Interviewer: The target is a GNAT family N-acetyltransferase: MKSIAIQTERLSMAQITHVDFDLFKRLQTEHEVIELCFDKPSDEDIQMRFDERLPTWCKGSEEWLCLVVSLKHTGEAVGVTGFKVSNGYAEVGYLLLPEFHGCGIGTESLEGLVKWAERDLDLNRFSAIVTKGNIGSERVLEKCGFVLTKVEKDAYQIGGQTFDDHIFHRG

The starting minibinder is: LKLSEEELLELIERAIEEYLRNGGKSPSYAESRARARRRYGPPERILFRYAEYRGKEYYAILWVSLEGEVHYVKVRPAVREKA

In silico complex, binder last:
């Protein structure tokens, strides 16, 4: 079975494997990465999330598709991107190591993912859930053609504080 | 899989019902995997499924044996992930 690999101008994106656990754990626990996404998960939760992403993904899979985003130039892994298909929408998610924020990598990786899914999987409907105030993530989504369609007041709690969720769609 | 999609959903629903009868308690994920491995041997794969039951969403973990038999391992309320 052919593994998923996506190329962009600067990035190579390939399905996560067992060797990527340390990268995955760092992304799930780094305060600067997760502060407007979710509370720091337990080791048990991290393992469950990682294990869900390890099966070979194909169209029709209900598990998360997770791609490791790496720089072509150096081979350095900088984050993850992917989606889960639910209720007719591919719900995207992405996390980048802090040293790679603000460099256009978020936009390039998400655009590459979406275009690949449209072209190769005939998936044309996407969603995302973003905590209100996460301006970086919203800008990435907007640059990739997502539009804010719904605000869910008091939808989620991070660090004991309640936040609104912004729901974005493309397609 | 030796189960149809309908049979798989029935298995998941029964697992959710058992979870709820036990007061929403189950062994940890690590312990649940260890029990499944001892009982059924190594898995061909582990499946992760979301299922709605009585208006709430649950996350079910299923063990597919090397023979293709599907066993329920763990159920918990679904936890949302974000971009």
């Amino acid at each position: 079975m052919k593994s998923i690999a996506i190329q962009t101008e600067r990035l190579s994106m390939a399905q996560i494997t067992h060797v990527d656990f340390d990268l995955f754990k760092r992304l799930q626990t780094e305060h600067e990465v997760i502060e407007l996404c979710f509370d720091k998960p337990s080791d048990e939760d991290i393992q469950m999330r990682f294990d869900e992403r390890l099966p070979t993904w194909c169209k029709g899979s209900e598990e998360w598709l997770c791609l490791v985003v790496s720089l072509k130039h150096t081979g350095e892994a900088v984050g993850v991107t992917g989606f889960k298909v639910s209720n007719g929408y591919a719900e995207v998610g992405y996390l980048l190591l802090p040293e790679f924020h603000g460099c256009g990598i978020g936009t390039e990786s998400l655009e590459g993912l979406v275009k690949w899914a449209e072209r190769d999987l005939d998936l044309n409907r996407f969603s995302a859930i973003v905590t209100k105030g996460n301006i970086g993530s919203e800008r990435v989504l907007e640059k990739c053609g997502f539009v804010l369609t719904k605000v869910e007041k008091d939808a989620y709690q991070i660090g004991g504080q309640t936040f609104d969720d912004h729901i974005f769609h493309r397609g | 899989l030796k189960l149809s999609e309908e049979e798989l959903l029935e298995l998941i629903e029964r697992a959710i019902e058992e979870y709820l009868r036990n007061g929403g308690k189950s062994p940890s994920y690590a312990e649940s995997r260890a029990r499944a491995r001892r009982r059924y041997g190594p898995p061909e794969r582990i499946l992760f499924r979301y299922a709605e039951y009585r208006g709430k969403e649950y996350y079910a973990i299923l063990w597919v044996s090397l023979e293709g038999e599907v066993h329920y391992v763990k159920v918990r309320p679904a936890v949302r992930e974000k971009a």

Designer: All structures and outcomes here are computed, and none is measured.

Interviewer: What does F48K, in the binder's first strand, do?

Designer: It gives a poorer predicted binder. Phe48 lies against target Asp51, Glu52 and Glu63, with a backbone hydrogen bond to Glu63. Lysine leaves no reliable pose, which suggests that this patch, though acidic, prefers a broad ring to a flexible positive chain.

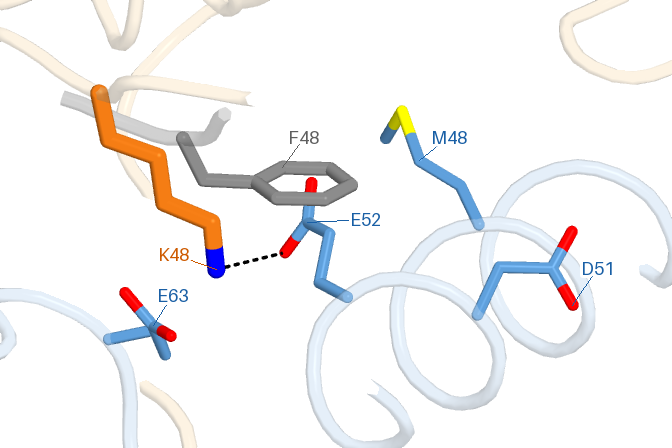
F48K near target Met48, Asp51, Glu52 and Glu63, with the old side chain gray, the new orange and target residues blue. Only one of the repeated predictions is pictured each time, with dashes for its possible hydrogen bonds; the description keeps to bonds found in a majority of the models.

Interviewer: What about F48L and R49K, with R80F and A83L in the tail loop?

Designer: Predicted binding falls sharply. In the baseline, binder Arg49 forms salt bridges with target Glu62 and Glu63, Arg80 pairs with target Asp165, and Ala83 touches target Tyr94. The variant cannot be placed confidently, and no single mutation can be blamed.

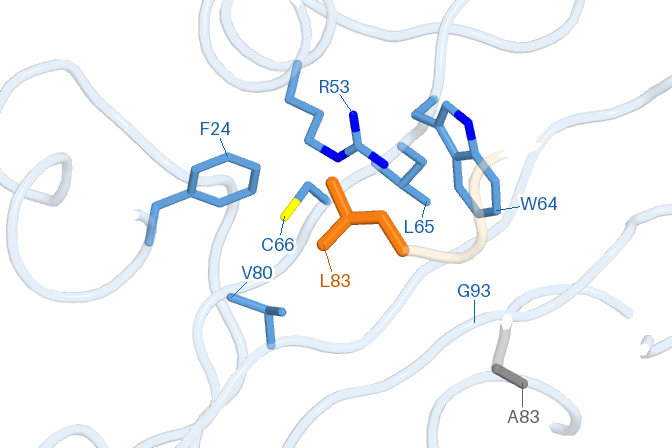
A83L, overlaid on the baseline pose, near target Arg53, Trp64 and Val80.

Interviewer: And F48K with its neighbor R49Y?

Designer: That is a far poorer predicted binder, with no dependable pose. It fares worse than F48K alone, plausibly because tyrosine cannot replace arginine's salt bridges to the two target glutamates.

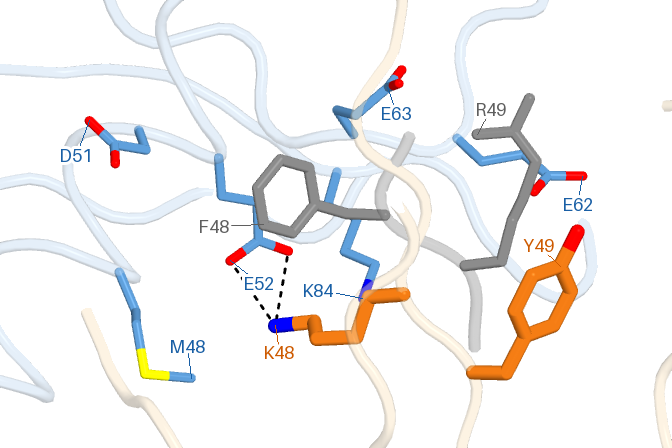
F48K and R49Y near target Asp51, Glu52, Glu62 and Glu63.

Interviewer: How does V79K, in the tail, fare?

Designer: It is predicted to boost binding and joins the baseline. Valine only grazes target Arg49, whereas lysine reaches target Asp45 to form a salt bridge, the likely source of the gain. Nearby contacts also change: binder Lys82 trades packing against target Ile129 for Phe38 and Leu95.

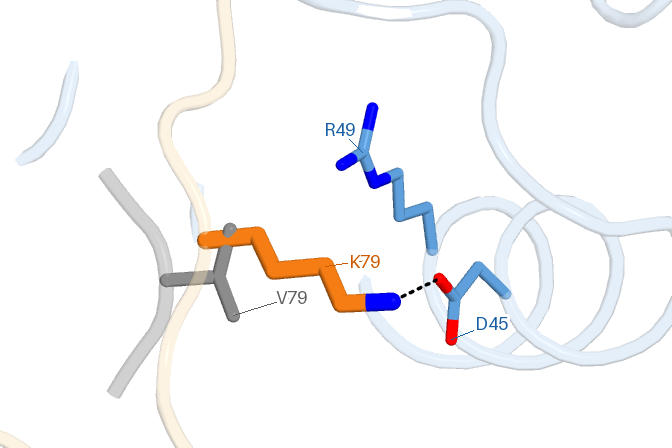
V79K near target Asp45 and Arg49.

Interviewer: What happens with A83V, at the binder's C-terminus?

Designer: Modelled binding is greatly diminished. Ala83 now nestles against target Val80, Thr81 and Gly82, its backbone hydrogen-bonded to target Arg53. Valine yields no trustworthy pose, perhaps because its branched side chain needs too much room.

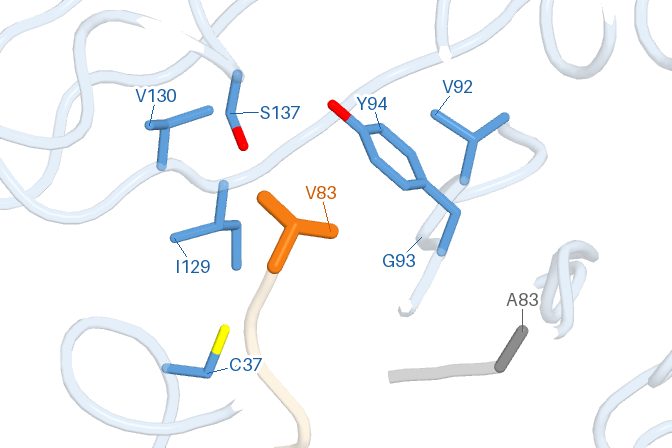
A83V, overlaid on the baseline pose, near target Gly93, Tyr94 and Ile129.

Interviewer: And Y59W, in the second strand?

Designer: It is a poorer predicted binder. Both rings rest against target Glu52, but only tyrosine hydrogen-bonds to it, so the hydroxyl probably matters. Binder Arg80 also loses its backbone hydrogen bond to target Arg49.

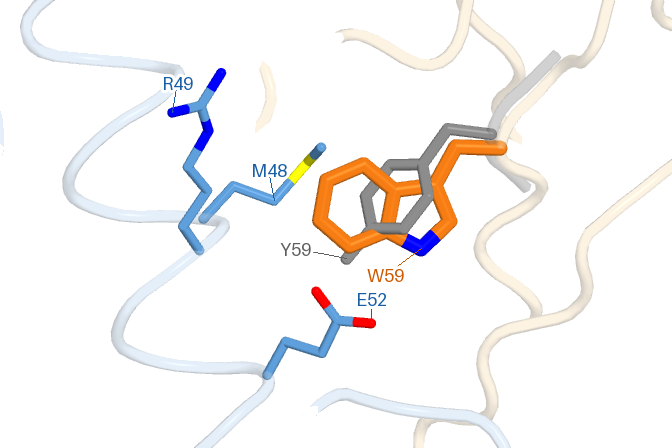
Y59W near target Met48, Arg49 and Glu52.

Interviewer: What does R80H do in the tail?

Designer: It is predicted to diminish binding severely. Arg80 lies along target Tyr156 and pairs with target Asp165. Histidine, shorter and mostly neutral, presumably cannot do both, though there is no reliable pose to confirm this.

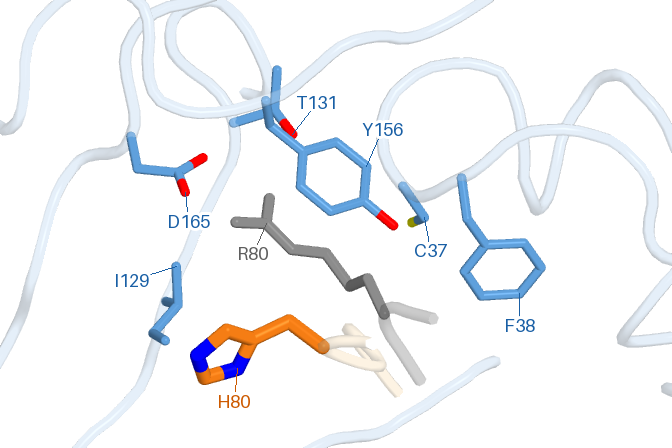
R80H near target Phe38, Tyr156 and Asp165.

Interviewer: How about E5R in the first helix with R76K in the third strand?

Designer: This much better predicted binder becomes the baseline. Glu5 sits near the like charge of target Glu62, and arginine turns that repulsion into a salt bridge. Lys76 keeps the old contacts with target Asp45 and Met48 and adds a bridge to Glu44. Both suit the acidic surface, but their shares cannot be separated.

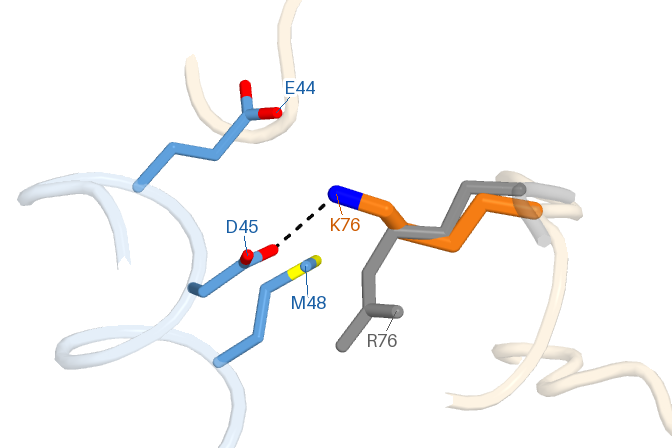
R76K near target Glu44, Asp45 and Met48.

Interviewer: Suppose R5Q and R80M come with the strand mutations I46L and E57I.

Designer: Predicted binding drops steeply. Gln5 loses the bridge to target Glu62, Met80 loses the one to target Asp165, and binder Lys79 leaves target Asp45. Binder positions 46 and 57 have little contact before or after, so the lost charge pairs are the likelier cause.

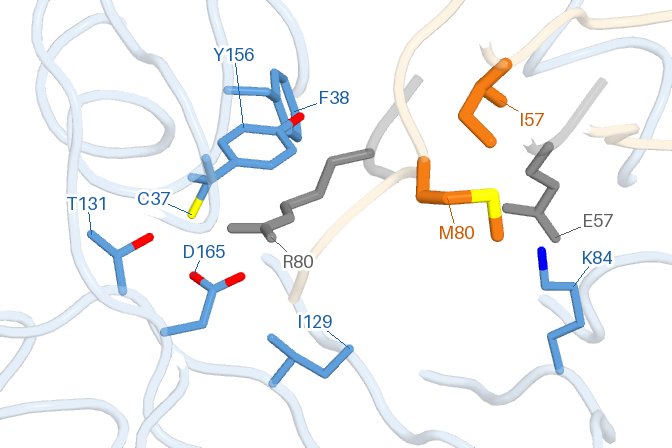
R80M and E57I with target Lys84, Tyr156 and Asp165.

Interviewer: And S28M in a loop, K74N in the third strand, and R80W and K82W in the tail?

Designer: The result is a far poorer predicted binder, without a settled pose. In the baseline, Lys74 touches target Met48, and Lys82 fits against target Cys37, Phe38 and Leu95. Two tryptophans may crowd the tail's site, and Trp80 cannot form arginine's salt bridge.

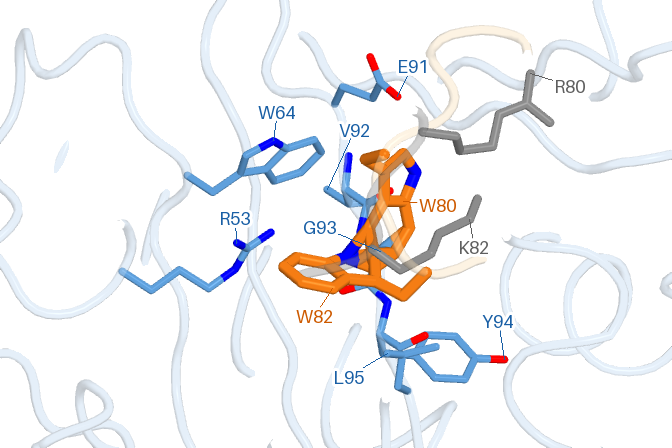
K82W and R80W near target Arg53, Trp64, Tyr94 and Leu95.

Interviewer: What of R33L and R37Y in the second helix, with I61V and S65D in the second strand?

Designer: Together they are predicted to boost binding, and all four carry forward. The contacts do not explain why. Leu33 gives up a salt bridge to target Asp51, Val61 touches target Met48 less than isoleucine does, and binder positions 37 and 65 make no lasting contact.

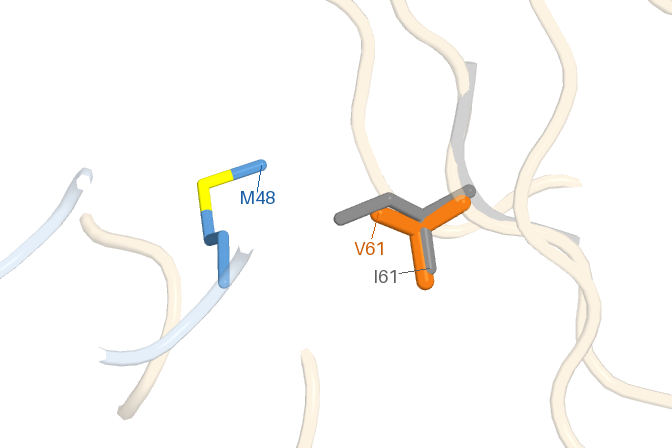
I61V beside target Met48.

Interviewer: How do E57F and K74A fare?

Designer: They make a poorer predicted binder. Glu57 now pairs with target Lys84, and Lys74 leans on target Met48, but neither replacement holds a contact. Binder Tyr50 also lets go of target Glu52. Any of these losses could contribute.

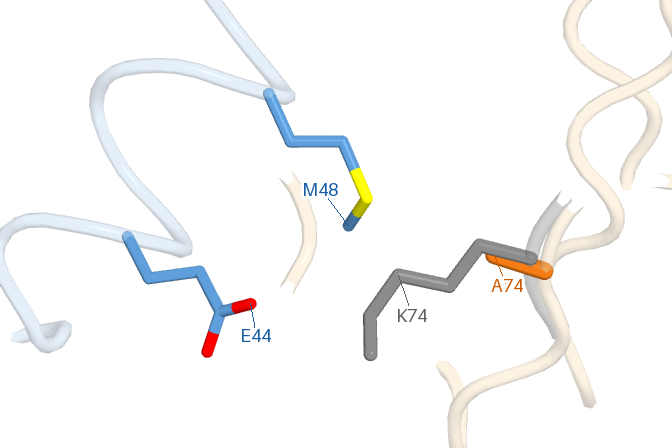
K74A near target Glu44 and Met48.

Interviewer: And S28Y, with R45G in the first strand?

Designer: Expected binding is much weaker. Binder position 28 only brushes target Glu44 either way, and position 45 has no steady partner, so direct contacts explain little. Glycine may loosen the strand, since binder Phe48 loses its backbone hydrogen bond to target Glu63.

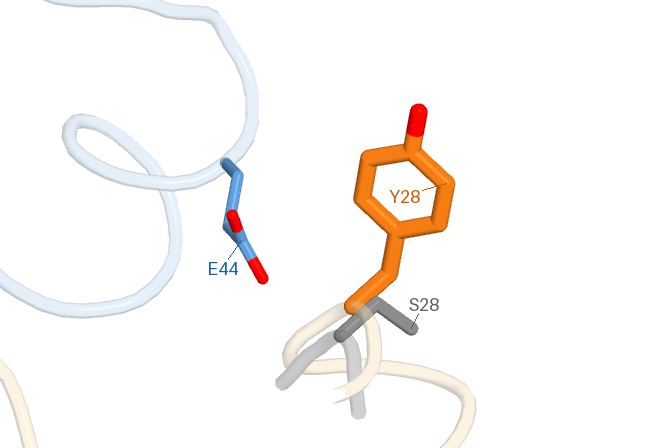
S28Y beside target Glu44.

Interviewer: What about F48Y and Y50R in the first strand, plus K74H and K82E?

Designer: Predicted binding is essentially unchanged, so the baseline stays. Tyr48 keeps phenylalanine's contacts. Arg50 swaps a hydrogen bond to target Glu52 for a salt bridge but sits near the positive target Lys84, while His74 scarcely reaches target Met48. Glu82 still fits against target Cys37, Phe38 and Leu95, hinting that shape matters more than charge there. Gains and losses may cancel.

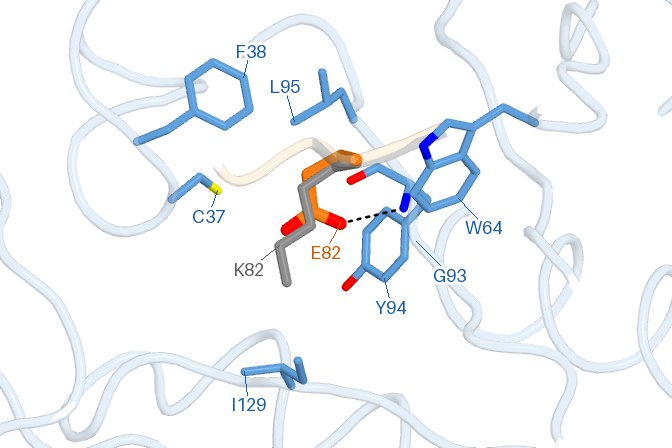
K82E near target Cys37, Phe38, Tyr94 and Leu95.

Interviewer: What happens with F48K, Y59M, K74N and K76L, across the strands?

Designer: They are predicted to diminish binding greatly, and no credible pose emerges. F48K is already unfavorable alone. Removing the hydroxyl that bonds to target Glu52 and the charge that pairs with target Glu44 and Asp45 probably adds to the cost.

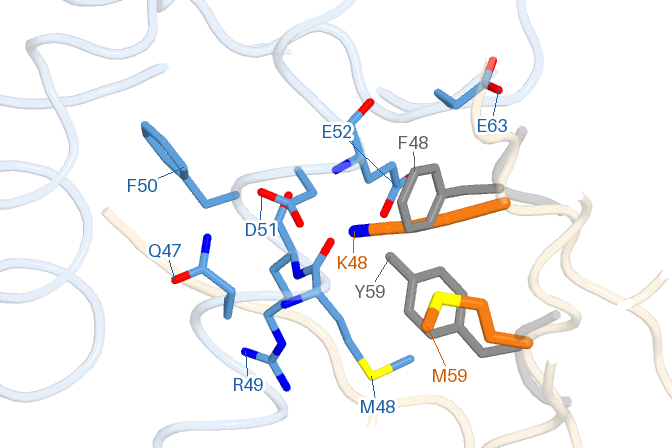
F48K and Y59M, overlaid on the baseline pose, near target Met48, Asp51 and Glu52.

Interviewer: And R49N, K76G, R80W and A83T?

Designer: This is a much poorer predicted binder, and its pose shifts. Asn49 keeps only a hydrogen bond to target Glu62, Gly76 loses contact, and Trp80 merely skims target Tyr156. Thr83 ends up against target Gly93 and Tyr94. Losing salt bridges at three binder positions is a likely cause.

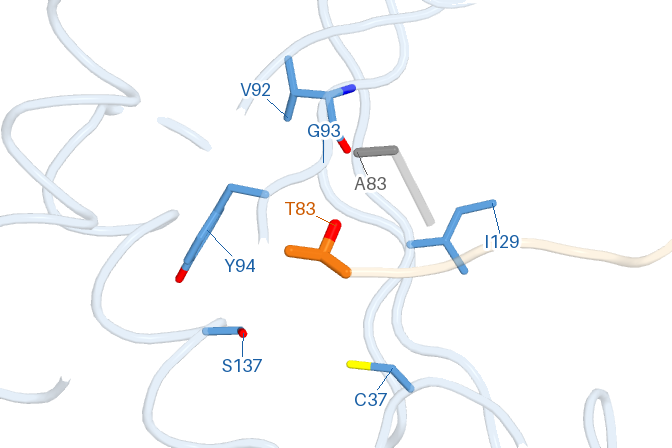
A83T near target Gly93 and Tyr94, with the old binder overlaid on the new pose.

Interviewer: How about Y29N, in the second helix, with K76E?

Designer: Modelled binding suffers badly. Tyr29 spreads across target Glu44, Gln47, Met48 and Asp51. Asparagine finds new hydrogen bonds but no longer reaches target Gln47 or Asp51. Glu76 replaces two salt bridges with a negative charge beside target Asp45, so lost packing and repulsion may both count.

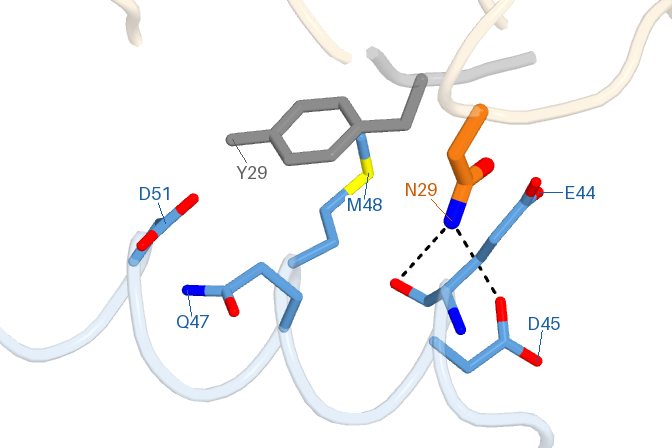
Y29N near target Glu44, Asp45, Gln47, Met48 and Asp51.

Interviewer: What do R5D, F48K, Y50R and K76L do?

Designer: They give a far poorer predicted binder whose placement is uncertain. Asp5 would probably repel target Glu62, Leu76 cannot pair with target Glu44 or Asp45, and the ring at binder position 48 is gone. The part played by Y50R is unclear.

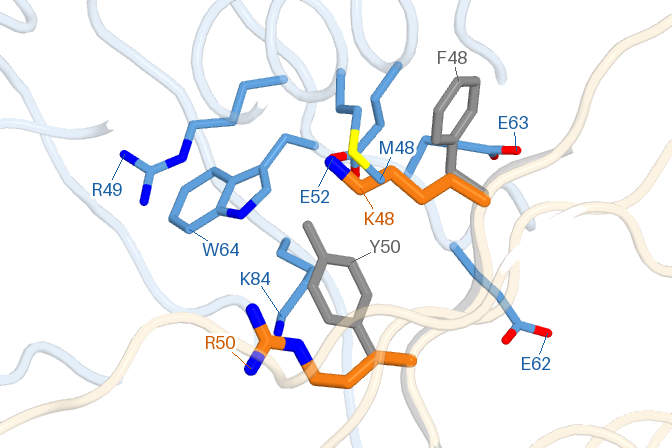
F48K and Y50R, overlaid on the baseline pose, near target Glu52, Glu63 and Lys84.

Interviewer: Which design ranks highest overall?

Designer: The one carrying E5R, R33L, R37Y, I61V, S65D, R76K and V79K, a far better predicted binder than the start: LKLSREELLELIERAIEEYLRNGGKSPSYAESLARAYRRYGPPERILFRYAEYRGKEYYAVLWVDLEGEVHYVKVKPAKREKA

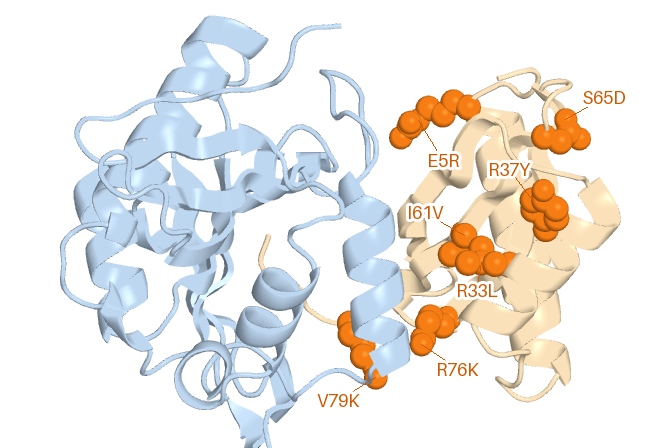
The final complex, with the target pale blue, the binder pale orange and side chains that differ from the start as orange spheres.

Interviewer: So what does this target want from a binder?

Designer: The predictions favor long positive side chains facing its acidic residues: binder Arg5 and Arg49 at target Glu62, Lys76 and Lys79 around target Asp45, and Arg80 at target Asp165. They also favor aromatic rings at binder positions 29, 48 and 59, covering the target helix from Glu44 to Glu52. Position 48 appears to accept phenylalanine or tyrosine, while position 59 prefers tyrosine to tryptophan. In the tail, they favor a side chain at 82 that fits against target Phe38 and Leu95, and a small alanine at 83.

They disfavor lysine at binder position 48, negative charges at 5 or 76, replacing Arg80 and enlarging Ala83. The evidence is clearest at positions 48, 59, 79, 80 and 83, where single mutations isolate the effect.